# Side-chain changes in a minibinder against a bacterial sensory transduction regulator

The target is a bacterial sensory transduction regulator from Spirochaeta africana, possibly a single domain of it.

Target sequence: MKERIRRVTLLFKELGYNIESEEYDEDAYTAGFHRAATPGGFIYIDRECRFLELAYTFLFSARLGAFLRAQMSILQDICYEFGCYYVVRTEGEDIIFTIHSKLYYAGLNYFSLKETLRDLTTAVQAVEEQVGILFDPDIEGSNYEGS

Starting binder sequence: MTEEDAKELLKFIKRRIKSAFKNKEKKHVPFQFSVLLLDKKTGKKVRFTQFFNIKKGKDNEKKLKEHLKKAEDYVKKIKEFIKKQ

The two are predicted to dock like this:
Amino acid sequence: MKERIRRVTLLFKELGYNIESEEYDEDAYTAGFHRAATPGGFIYIDRECRFLELAYTFLFSARLGAFLRAQMSILQDICYEFGCYYVVRTEGEDIIFTIHSKLYYAGLNYFSLKETLRDLTTAVQAVEEQVGILFDPDIEGSNYEGS
Amino acid sequence: MTEEDAKELLKFIKRRIKSAFKNKEKKHVPFQFSVLLLDKKTGKKVRFTQFFNIKKGKDNEKKLKEHLKKAEDYVKKIKEFIKKQ
């Protein structure tokens, strides 16, 4: 577990990512990763899993349900295009849309991680553009997003 | 993004943090917020990201207060950026 975490975090750092907000116990490790203006995401390492999981979470108000339902086929196509998978659920007043990538440890190296991160980042940015997540300080019309 | 929008964002973030501590099914609740703003001086996008990597265990009340403080500081940074535009 400790050696796996070290290997993964060193590769992220070699790719120029900052690792922060680390939490771990005997079964799992989680951390945030980001670089410059990219969306970033979070790392999940589970003792029982044979793959590294990367994720980015969008959080919307449930009031946006109709809007999101209208976009869902396009959002699904974005995830498919970049080899990502997704989970959508409603929790109280929130809609949670999470984009996932996984990379098996047997194939983990600098280049495979680089390409996986590029695909995840591109998928996240495509979703951001599709749902209109850009604030202009002088212009109203913004989406609340948790990620 | 207006000051009112920023107030609503802070409410949303705080609700999510509180919900994460109430979730009995998950010990680890990692999430982030990301706000993408246009910098009028450069014409470039500026991203403000805050991670909330919640791990429940001992001292949950202290951890809750710490995460709520991070949310306030995060939104404060966004408000300061908006004022400079």
């Amino acid at each position: 577990m400790k050696e796996r975490i070290r290997r993964v975090t060193l590769l992220f750092k070699e790719l120029g990512y900052n690792i922060e907000s680390e939490e771990y116990d005997e079964d799992a490790y989680t951390a945030g990763f980001h670089r410059a203006a990219t969306p970033g995401g979070f790392i999940y390492i589970d003792r029982e899993c044979r793959f590294l999981e990367l994720a980015y979470t969008f959080l919307f108000s449930a009031r946006l349900g109709a809007f999101l339902r209208a976009q869902m086929s396009i959002l699904q196509d974005i995830c498919y295009e970049f080899g990502c998978y997704y989970v959508v659920r409603t929790e109280g007043e929130d809609i949670i849309f999470t984009i996932h990538s996984k990379l098996y440890y047997a194939g983990l190296n600098y280049f495979s991680l680089k390409e996986t991160l590029r695909d995840l980042t591109t998928a996240v940015q495509a979703v951001e553009e599709q749902v209109g997540i850009l604030f202009d300080p002088d212009i109203e019309g913004s989406n609340y997003e948790g990620s | 993004m207006t000051e009112e929008d920023a107030k609503e964002l802070l409410k949303f973030i705080k609700r999510r943090i509180k919900s994460a501590f109430k979730n009995k099914e998950k010990k680890h609740v990692p999430f982030q917020f990301s706000v993408l703003l246009l910098d009028k001086k450069t014409g470039k996008k500026v991203r403000f990201t805050q991670f909330f990597n919640i791990k429940k265990g001992k001292d949950n009340e202290k951890k809750l207060k710490e995460h709520l403080k991070k949310a306030e500081d995060y939104v404060k940074k966004i408000k300061e950026f908006i004022k400079k535009q």

All structures and binding effects described here are computed predictions, not laboratory measurements.

## 1. K45N

Each candidate changes the binder and is compared with the reference, the best design so far, initially the starting sequence. K45N replaces a lysine in the binder's second strand that rests against target L134.

Predicted binding is essentially unchanged, and the reference stays. The shorter asparagine only grazes L134, which suggests that this contact contributes little.

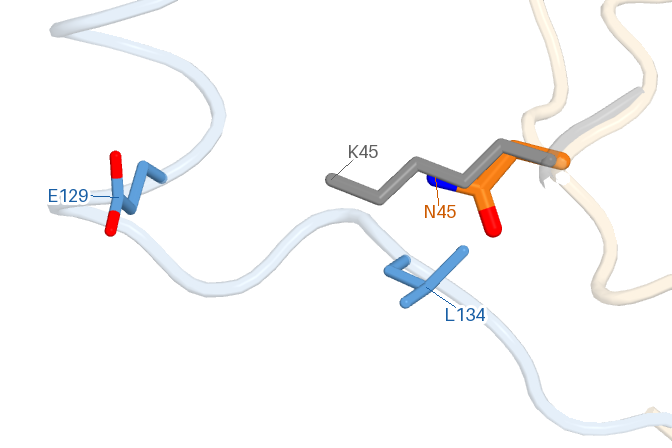
K45N beside target E129 and L134, with the old side chain in gray, the new one in orange and target residues in blue. Here and below, any dashes link polar atoms that lie close in one sampled model; the description keeps to bonds found in a majority of the models.

## 2. M1A

The binder's N-terminal methionine lies against target F135 and shares a backbone hydrogen bond with target D136. This candidate shortens it to alanine.

The modelled interface deteriorates, so the change is dropped. Alanine keeps no stable contact, and binder L36 and L37 also lose their hold on target L134 and F135. In this design, methionine probably helps organize a small hydrophobic cluster.

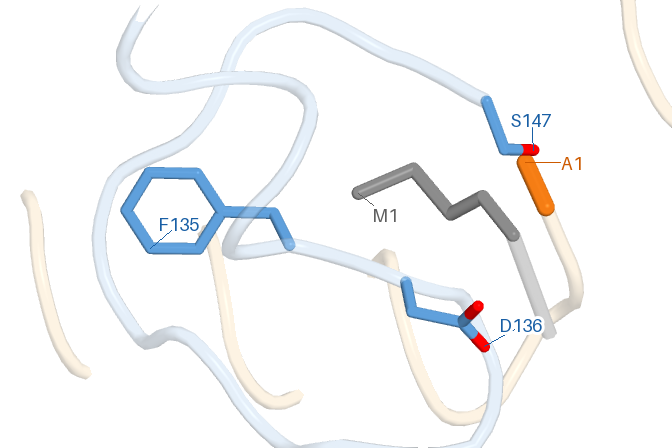
M1A with target F135, D136 and S147.

## 3. F12G, K27R and L37N

Binder F12, in the first helix, contacts target L59, F60, D94 and Y144. The binder's loop residue K27 just reaches target D25, and its first-strand L37 sits against target F135.

Together the changes are predicted to improve binding, and this candidate becomes the reference. R27 forms salt bridges with target D25 and D27, G12 only brushes target L59 and D94, and N37 has no lasting contact. Binder S19 gains a hydrogen bond to target E91, and binder H28 gains packing on target Y24 and D25. Binder M1 leaves target F135 and D136, and binder R16 leaves target L59.

Arginine's broad, positively charged tip suits a pair of aspartates and may offset the lost packing, but no single change can be credited.

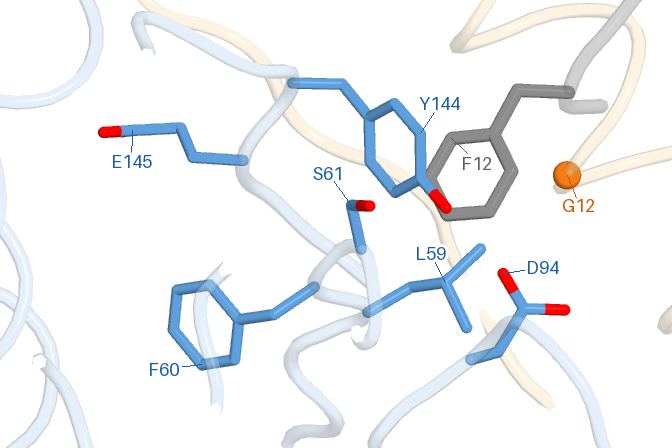
F12G with target L59, F60, D94 and Y144.

## 4. R47E

In the binder's second strand, R47 lies along target T38 and P39 and makes a salt bridge with target E128. Glutamate reverses its charge.

Predicted affinity is much lower, and arginine stays. The binder shifts, E47 scarcely reaches T38 and P39, and binder F51 and N53 lose contact with target F42. Replacing an attraction to E128 with a potential repulsion probably unsettles the whole strand.

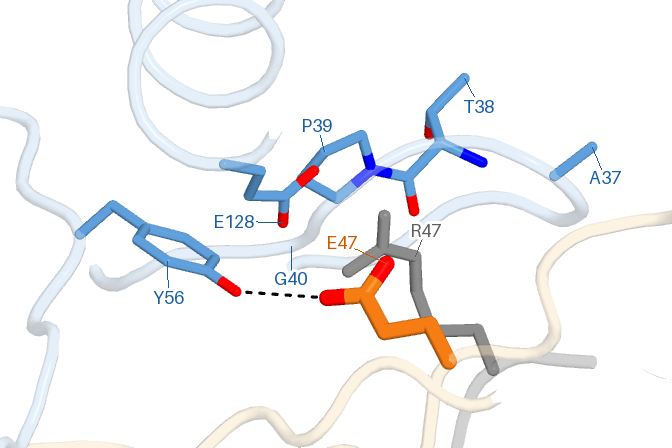
R47E with target A37, T38, P39 and E128.

## 5. Q32P

Binder Q32, in the first strand, contacts target F42 and Y56 and hydrogen-bonds to the backbone of target T57. Here it becomes proline.

The modelled interface deteriorates sharply, and the candidate is discarded. The binder can no longer be placed reliably on the target. Proline lacks glutamine's side-chain amide and has no backbone NH, so it may both remove the hydrogen bond and distort the strand.

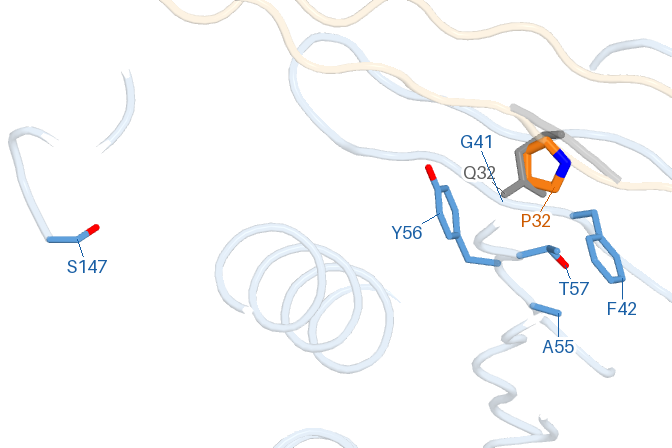
Q32P with target F42, Y56 and T57.

## 6. L36I

Binder L36, further along the first strand, makes only glancing contact with target E128. Isoleucine keeps its size but moves the branch closer to the backbone.

The modelled interface is about as good as before, and the reference keeps leucine. I36 makes a backbone hydrogen bond with target F135, without evident benefit. Either hydrophobic side chain seems acceptable here.

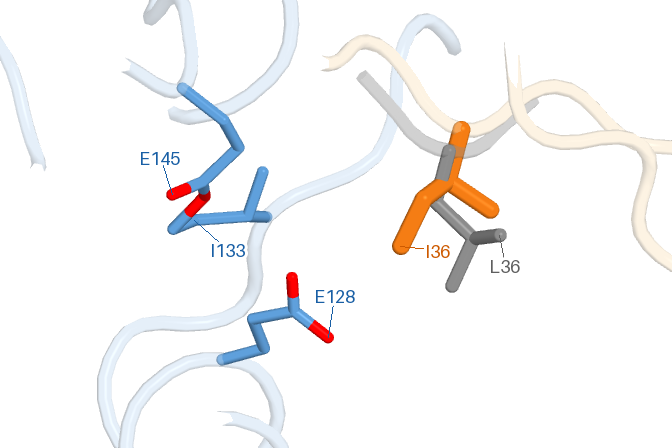
L36I with target E128, I133 and E145.

## 7. S34V, L36E and F51H

In the binder's first strand, S34 sits against target Y56 and L36 skims target E128. In its second strand, F51 lies against target E20, G32, H34 and F42.

The combination is predicted to impair binding severely and is not kept. No dependable binding arrangement emerges. Valine adds bulk beside Y56, glutamate brings negative charge near E128, and histidine offers a smaller, more polar ring than phenylalanine. Any of these could contribute, and this candidate cannot separate them.

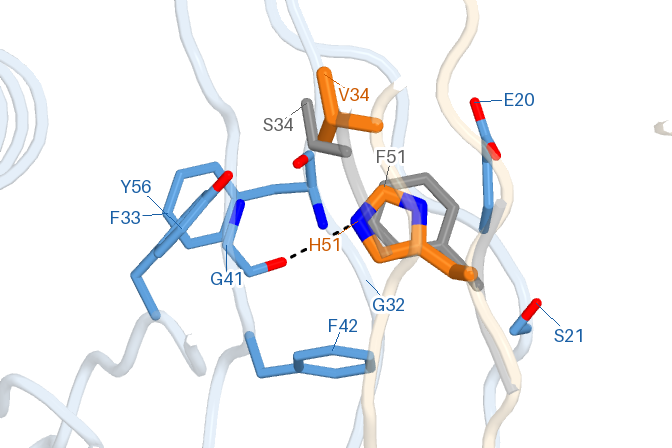
F51H and S34V with target E20, G32, F33, F42 and Y56.

## 8. G12F, S19E and P30Q

In the binder's first helix, G12 lightly touches target L59 and D94, while S19 hydrogen-bonds to target E91. Binder P30, in the first strand, rests on target T30 and F42.

Predicted affinity falls steeply, leaving the reference in place. The binder repositions, with its restored F12 against target L59 and its Q30 contacting target F42 and Y144, the latter also through a backbone hydrogen bond. Binder E19 loses the bond to E91 and lies near target D94, while binder K26 approaches target R89. These like-charge pairings may outweigh the new contacts, although the individual effects remain unresolved.

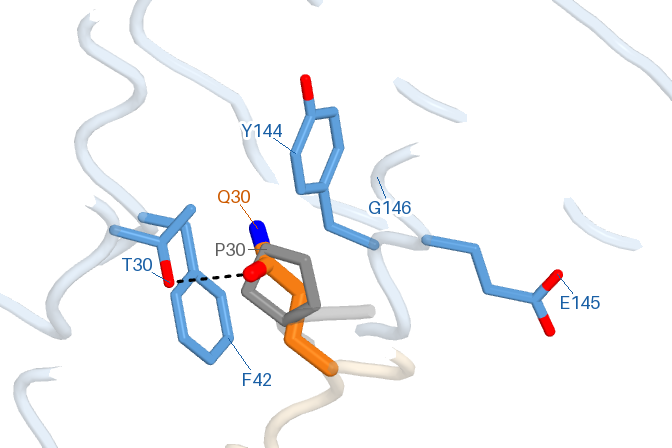
P30Q with target T30, F42 and Y144.

## 9. R15L

From the binder's first helix, R15 lies against target E93 and forms salt bridges with both E93 and target D94. Leucine is shorter and uncharged.

This change greatly impairs predicted binding and is set aside. L15 finds no consistent partner, and binder N53 loses its packing on target T30. Binder R16 regains contact with target L59, apparently too little to compensate. The acidic loop probably needs arginine's charge and reach.

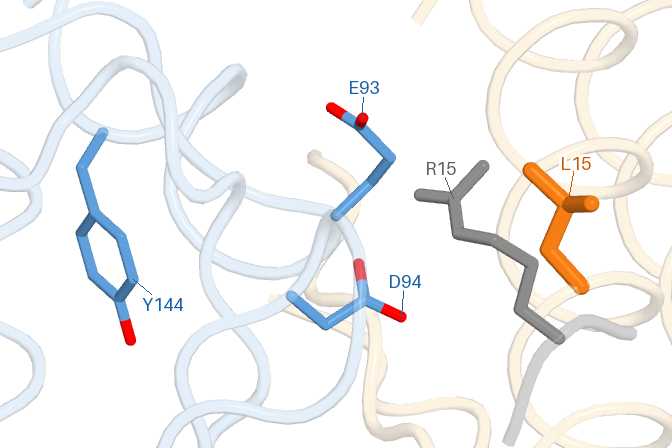
R15L with target E93, D94 and Y144.

## 10. S34V

This candidate changes only binder S34, the small polar residue against target Y56, to valine.

The modelled interface deteriorates drastically, so serine remains. The prediction fails to settle on a trustworthy complex. S34V alone is therefore enough to produce a loss like that of candidate 7, leaving the effects of L36E and F51H unknown. Valine generally suits strands, but its branched side chain may be too bulky beside Y56.

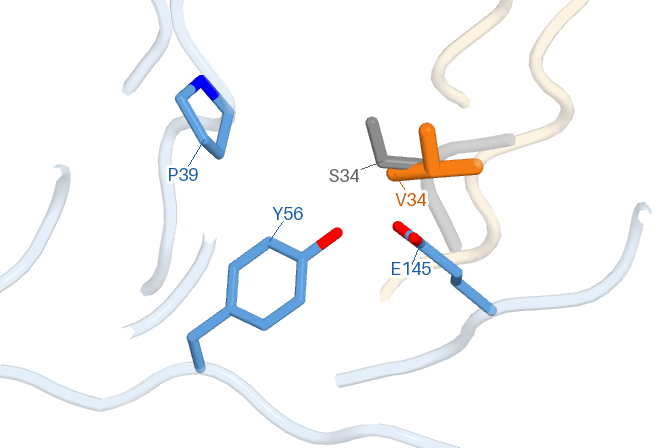
S34V with target P39, Y56 and E145.

## 11. R15E

Binder R15, the salt-bridge partner of target E93 and D94, now becomes glutamate.

Predicted affinity is far lower, and the reference is retained. E15 holds no steady contact, the binder moves, and binder N53 again loses packing on target T30. Glutamate is probably repelled by the acidic loop, but since leucine also fares badly, losing the salt bridges may be explanation enough.

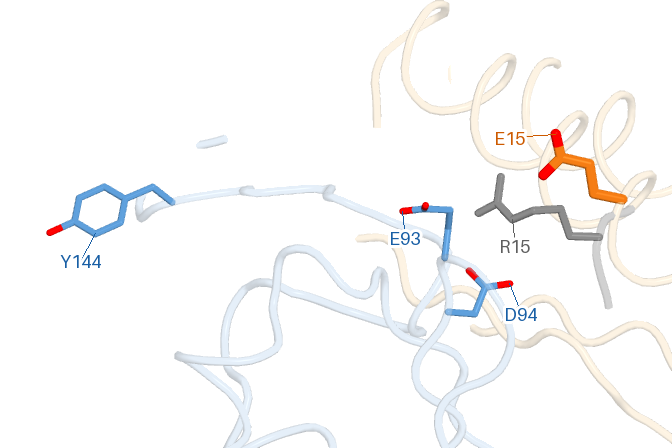
R15E with target E93, D94 and Y144.

## 12. H28R

Binder H28, in the first strand, contacts target E23, Y24, D25, A28 and T30, hydrogen-bonding to D25 and T30. Arginine is longer and more reliably charged.

The modelled interface improves, and H28R is carried into the new reference. R28 forms a salt bridge with target D25 and lies against target A28, giving up histidine's other contacts. As the binder shifts, its F31 meets target T57 and its R16 meets target L59, while its P30 leaves target T30 and its K26 nears the like-charged target R89. Charge pairing with D25, perhaps helped by the new placement, seems to matter more than broad contact.

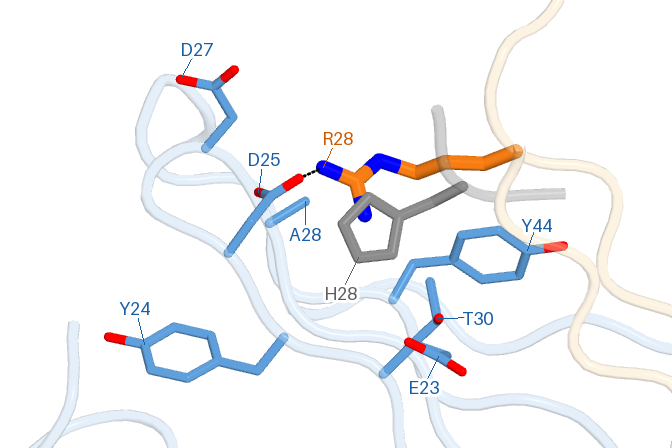
H28R with target E23, Y24, D25, D27, A28 and T30.

## 13. L9T

Binder L9, in the first helix, leans on target Y144. Threonine is smaller and carries a hydroxyl group.

Predicted affinity is higher, making this candidate the reference. T9 still rests on Y144, and binder R16 loses its contact with target L59. A smaller, more polar residue might fit better beside the tyrosine, but the contacts do not explain the gain.

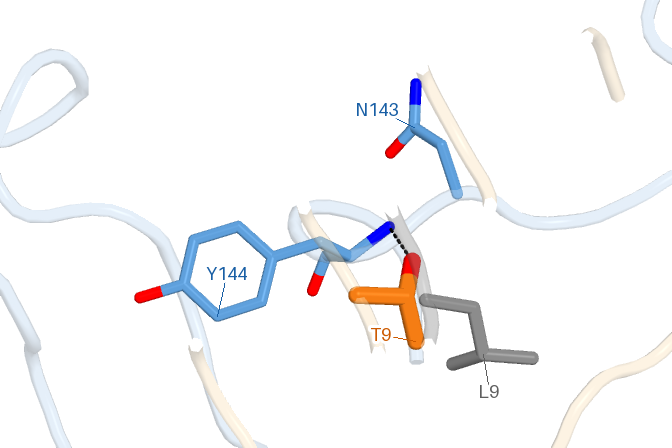
L9T with target N143 and Y144.

## 14. R28I

Binder R28 pairs with target D25 and touches target A28. This candidate puts a branched, hydrophobic isoleucine in its place.

The change is predicted to impair binding, so arginine is kept. The binder shifts, and I28 settles against target E23, Y24 and T30, recovering some of histidine's former contacts. However, D25 loses its salt bridges to both position 28 and binder K55. With histidine and isoleucine both behind arginine, positive charge appears more useful here than extra packing.

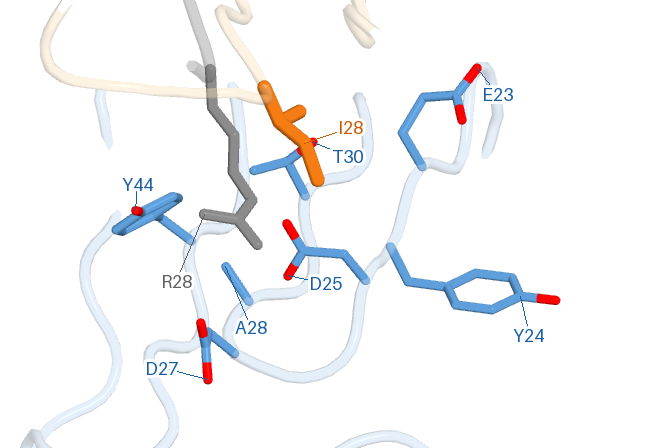
R28I with target E23, Y24, D25, A28 and T30.

## 15. E8L, R16K and R27H

In the binder's first helix, E8 grazes target Y144, while R16 forms a salt bridge with target E91 and contacts target I96. Binder R27 bridges to target D25 and D27.

The modelled interface deteriorates, and none of the changes is adopted. L8 remains marginal to Y144, and K16 keeps arginine's partners while adding target L59. H27 has no stable contact, and binder S19 loses its hydrogen bond to E91. Losing the salt bridges at position 27 is a plausible cause, though that change is not tested alone.

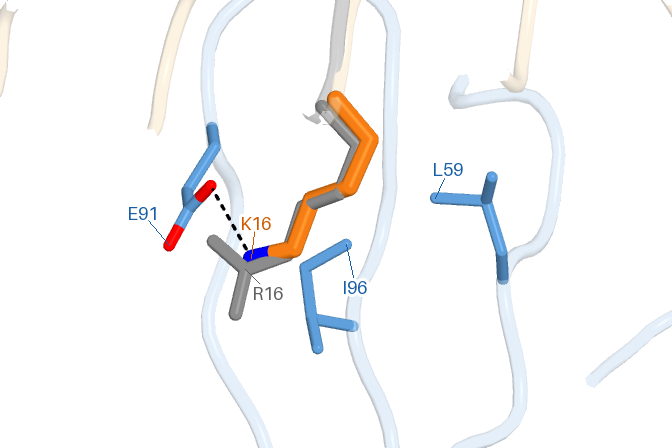
R16K with target L59, E91 and I96.

## 16. P30K

Binder P30 sits against the aromatic ring of target F42. Lysine replaces a compact, rigid residue with a long, flexible, charged one.

Predicted affinity is much lower, and proline stays. K30 contacts target T30 and F42, and binder K26 gains a salt bridge with target E91. Meanwhile, binder R15 and S19 lose their hydrogen bonds to target Y144 and E91 respectively, and binder R27 loses its salt bridge with target D27. Proline may hold the strand in a shape that positions these other residues, which would also fit the loss in the candidate containing P30Q.

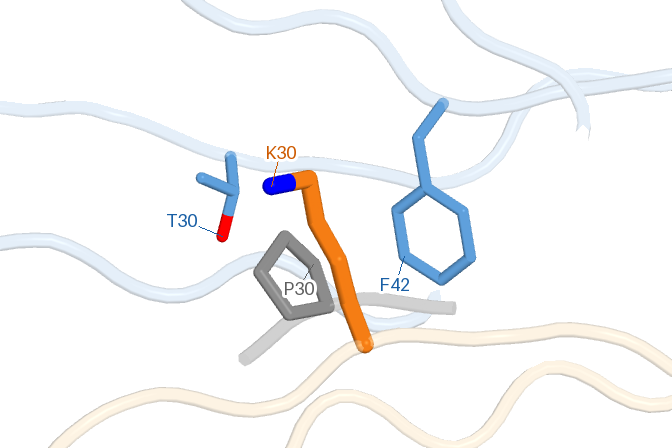
P30K with target T30 and F42.

## 17. I13Y

Binder I13, in the first helix, is at the margin of contact with target L59. Tyrosine introduces a large aromatic ring.

Binding is predicted to weaken, so the reference is unchanged. Y13 makes no better contact with L59. The ring may fit poorly within the binder itself, but the interface contacts offer no explanation.

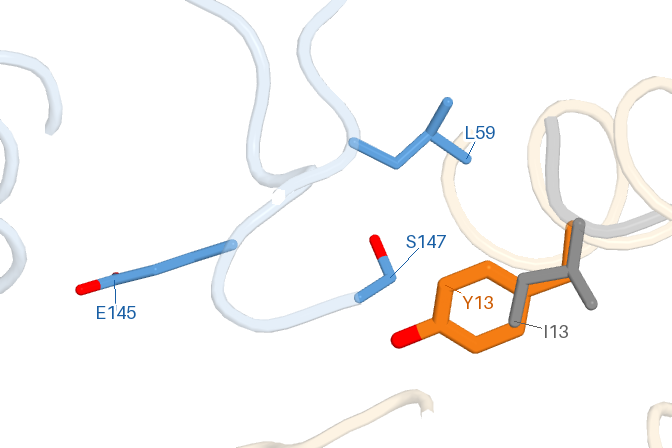
I13Y with target L59, E145 and S147.

## 18. N53A

In the binder's second strand, N53 hydrogen-bonds to the backbones of target S21 and T30 and to the T30 side chain. It also contacts target E23 and F42. Alanine removes its amide group.

The modelled interface deteriorates severely, and asparagine is retained. The binder's position on the target becomes uncertain. An amide can both donate and accept hydrogen bonds, so N53 probably anchors the strand in a way that a methyl group cannot.

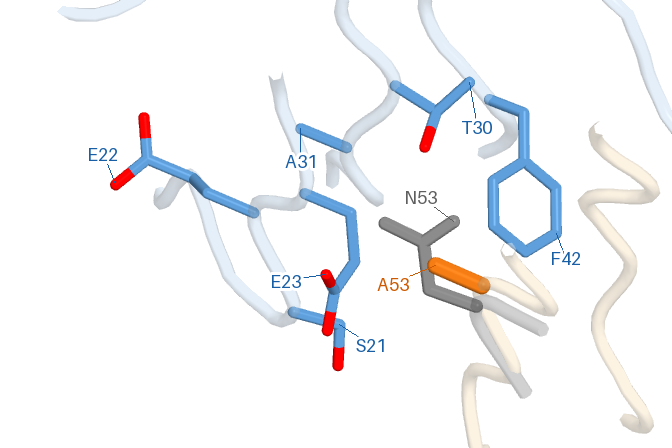
N53A with target S21, E23, T30 and F42.

## 19. R15Y

In the current reference, binder R15 forms salt bridges with target E93 and D94 and a hydrogen bond with target Y144. Tyrosine is long and has a polar tip, but is uncharged.

Predicted affinity is lower, and arginine stays. Y15 lies against D94 without salt bridges, while binder S19 loses its bond to target E91 and binder R16 picks up target L59. The remaining contact may explain why the loss is milder than with leucine or glutamate, although those were compared with an earlier reference.

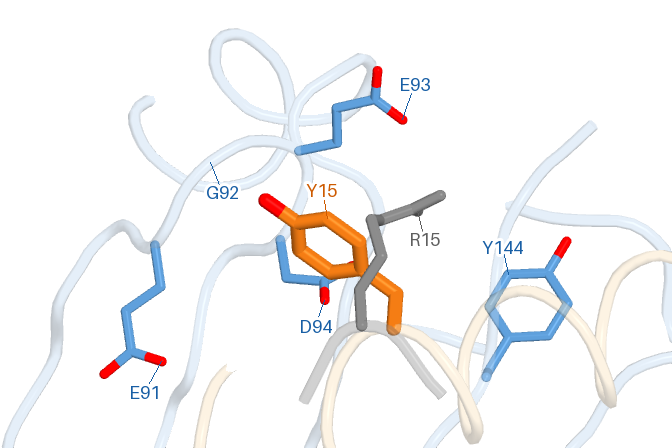
R15Y with target E91, E93, D94 and Y144.

## What the predictions favor

The best design is candidate 13, which carries L9T, F12G, K27R, H28R and L37N. Its predicted binding is far better than that of the starting design, and its interface is modelled with confidence.

Final binder sequence: MTEEDAKETLKGIKRRIKSAFKNKEKRRVPFQFSVLNLDKKTGKKVRFTQFFNIKKGKDNEKKLKEHLKKAEDYVKKIKEFIKKQ

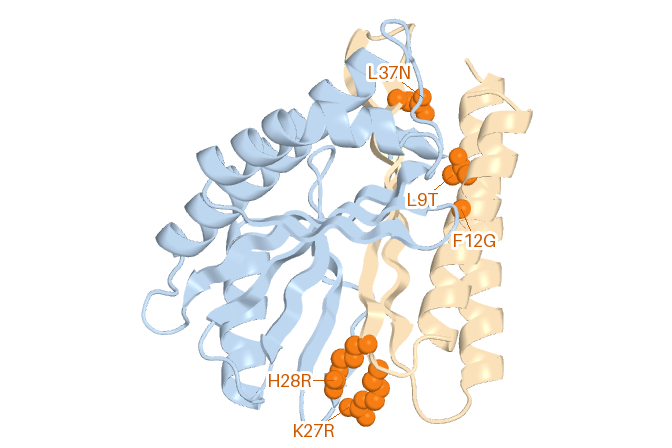
The final complex, with the target in pale blue, the binder in pale orange and the side chains that differ from the start as orange spheres.

The predictions favor long, positively charged side chains facing the target's acidic patches. Binder R15 meets target E93 and D94, binder R47 meets target E128, and binder R27 and R28 gather around target D25, with R27 also reaching target D27. Single changes support arginine at 15, 28 and 47. The roles of binder R27, of binder K55 at target D25, and of binder R16 and S19 at target E91 rest on contacts or combined changes.

Along the strands, the models favor precise fit and hydrogen bonding. That means an asparagine at binder position 53 for target S21 and T30, a glutamine at 32 for the target T57 backbone, a proline at 30 against target F42, and a small serine at 34. Binder F31, F33 and F51 supply aromatic packing against target T57, L59 and F42 respectively, although none is changed alone. Beside target Y144, threonine is preferred to leucine at binder position 9, while positions 36 and 45 tolerate the single substitutions tried.

The predictions argue against removing or reversing the key positive charges, putting proline at binder position 32, stripping the amide from 53, or adding bulk at 13, 30 or 34. Extra packing is no substitute for well-placed charges and hydrogen bonds in these models.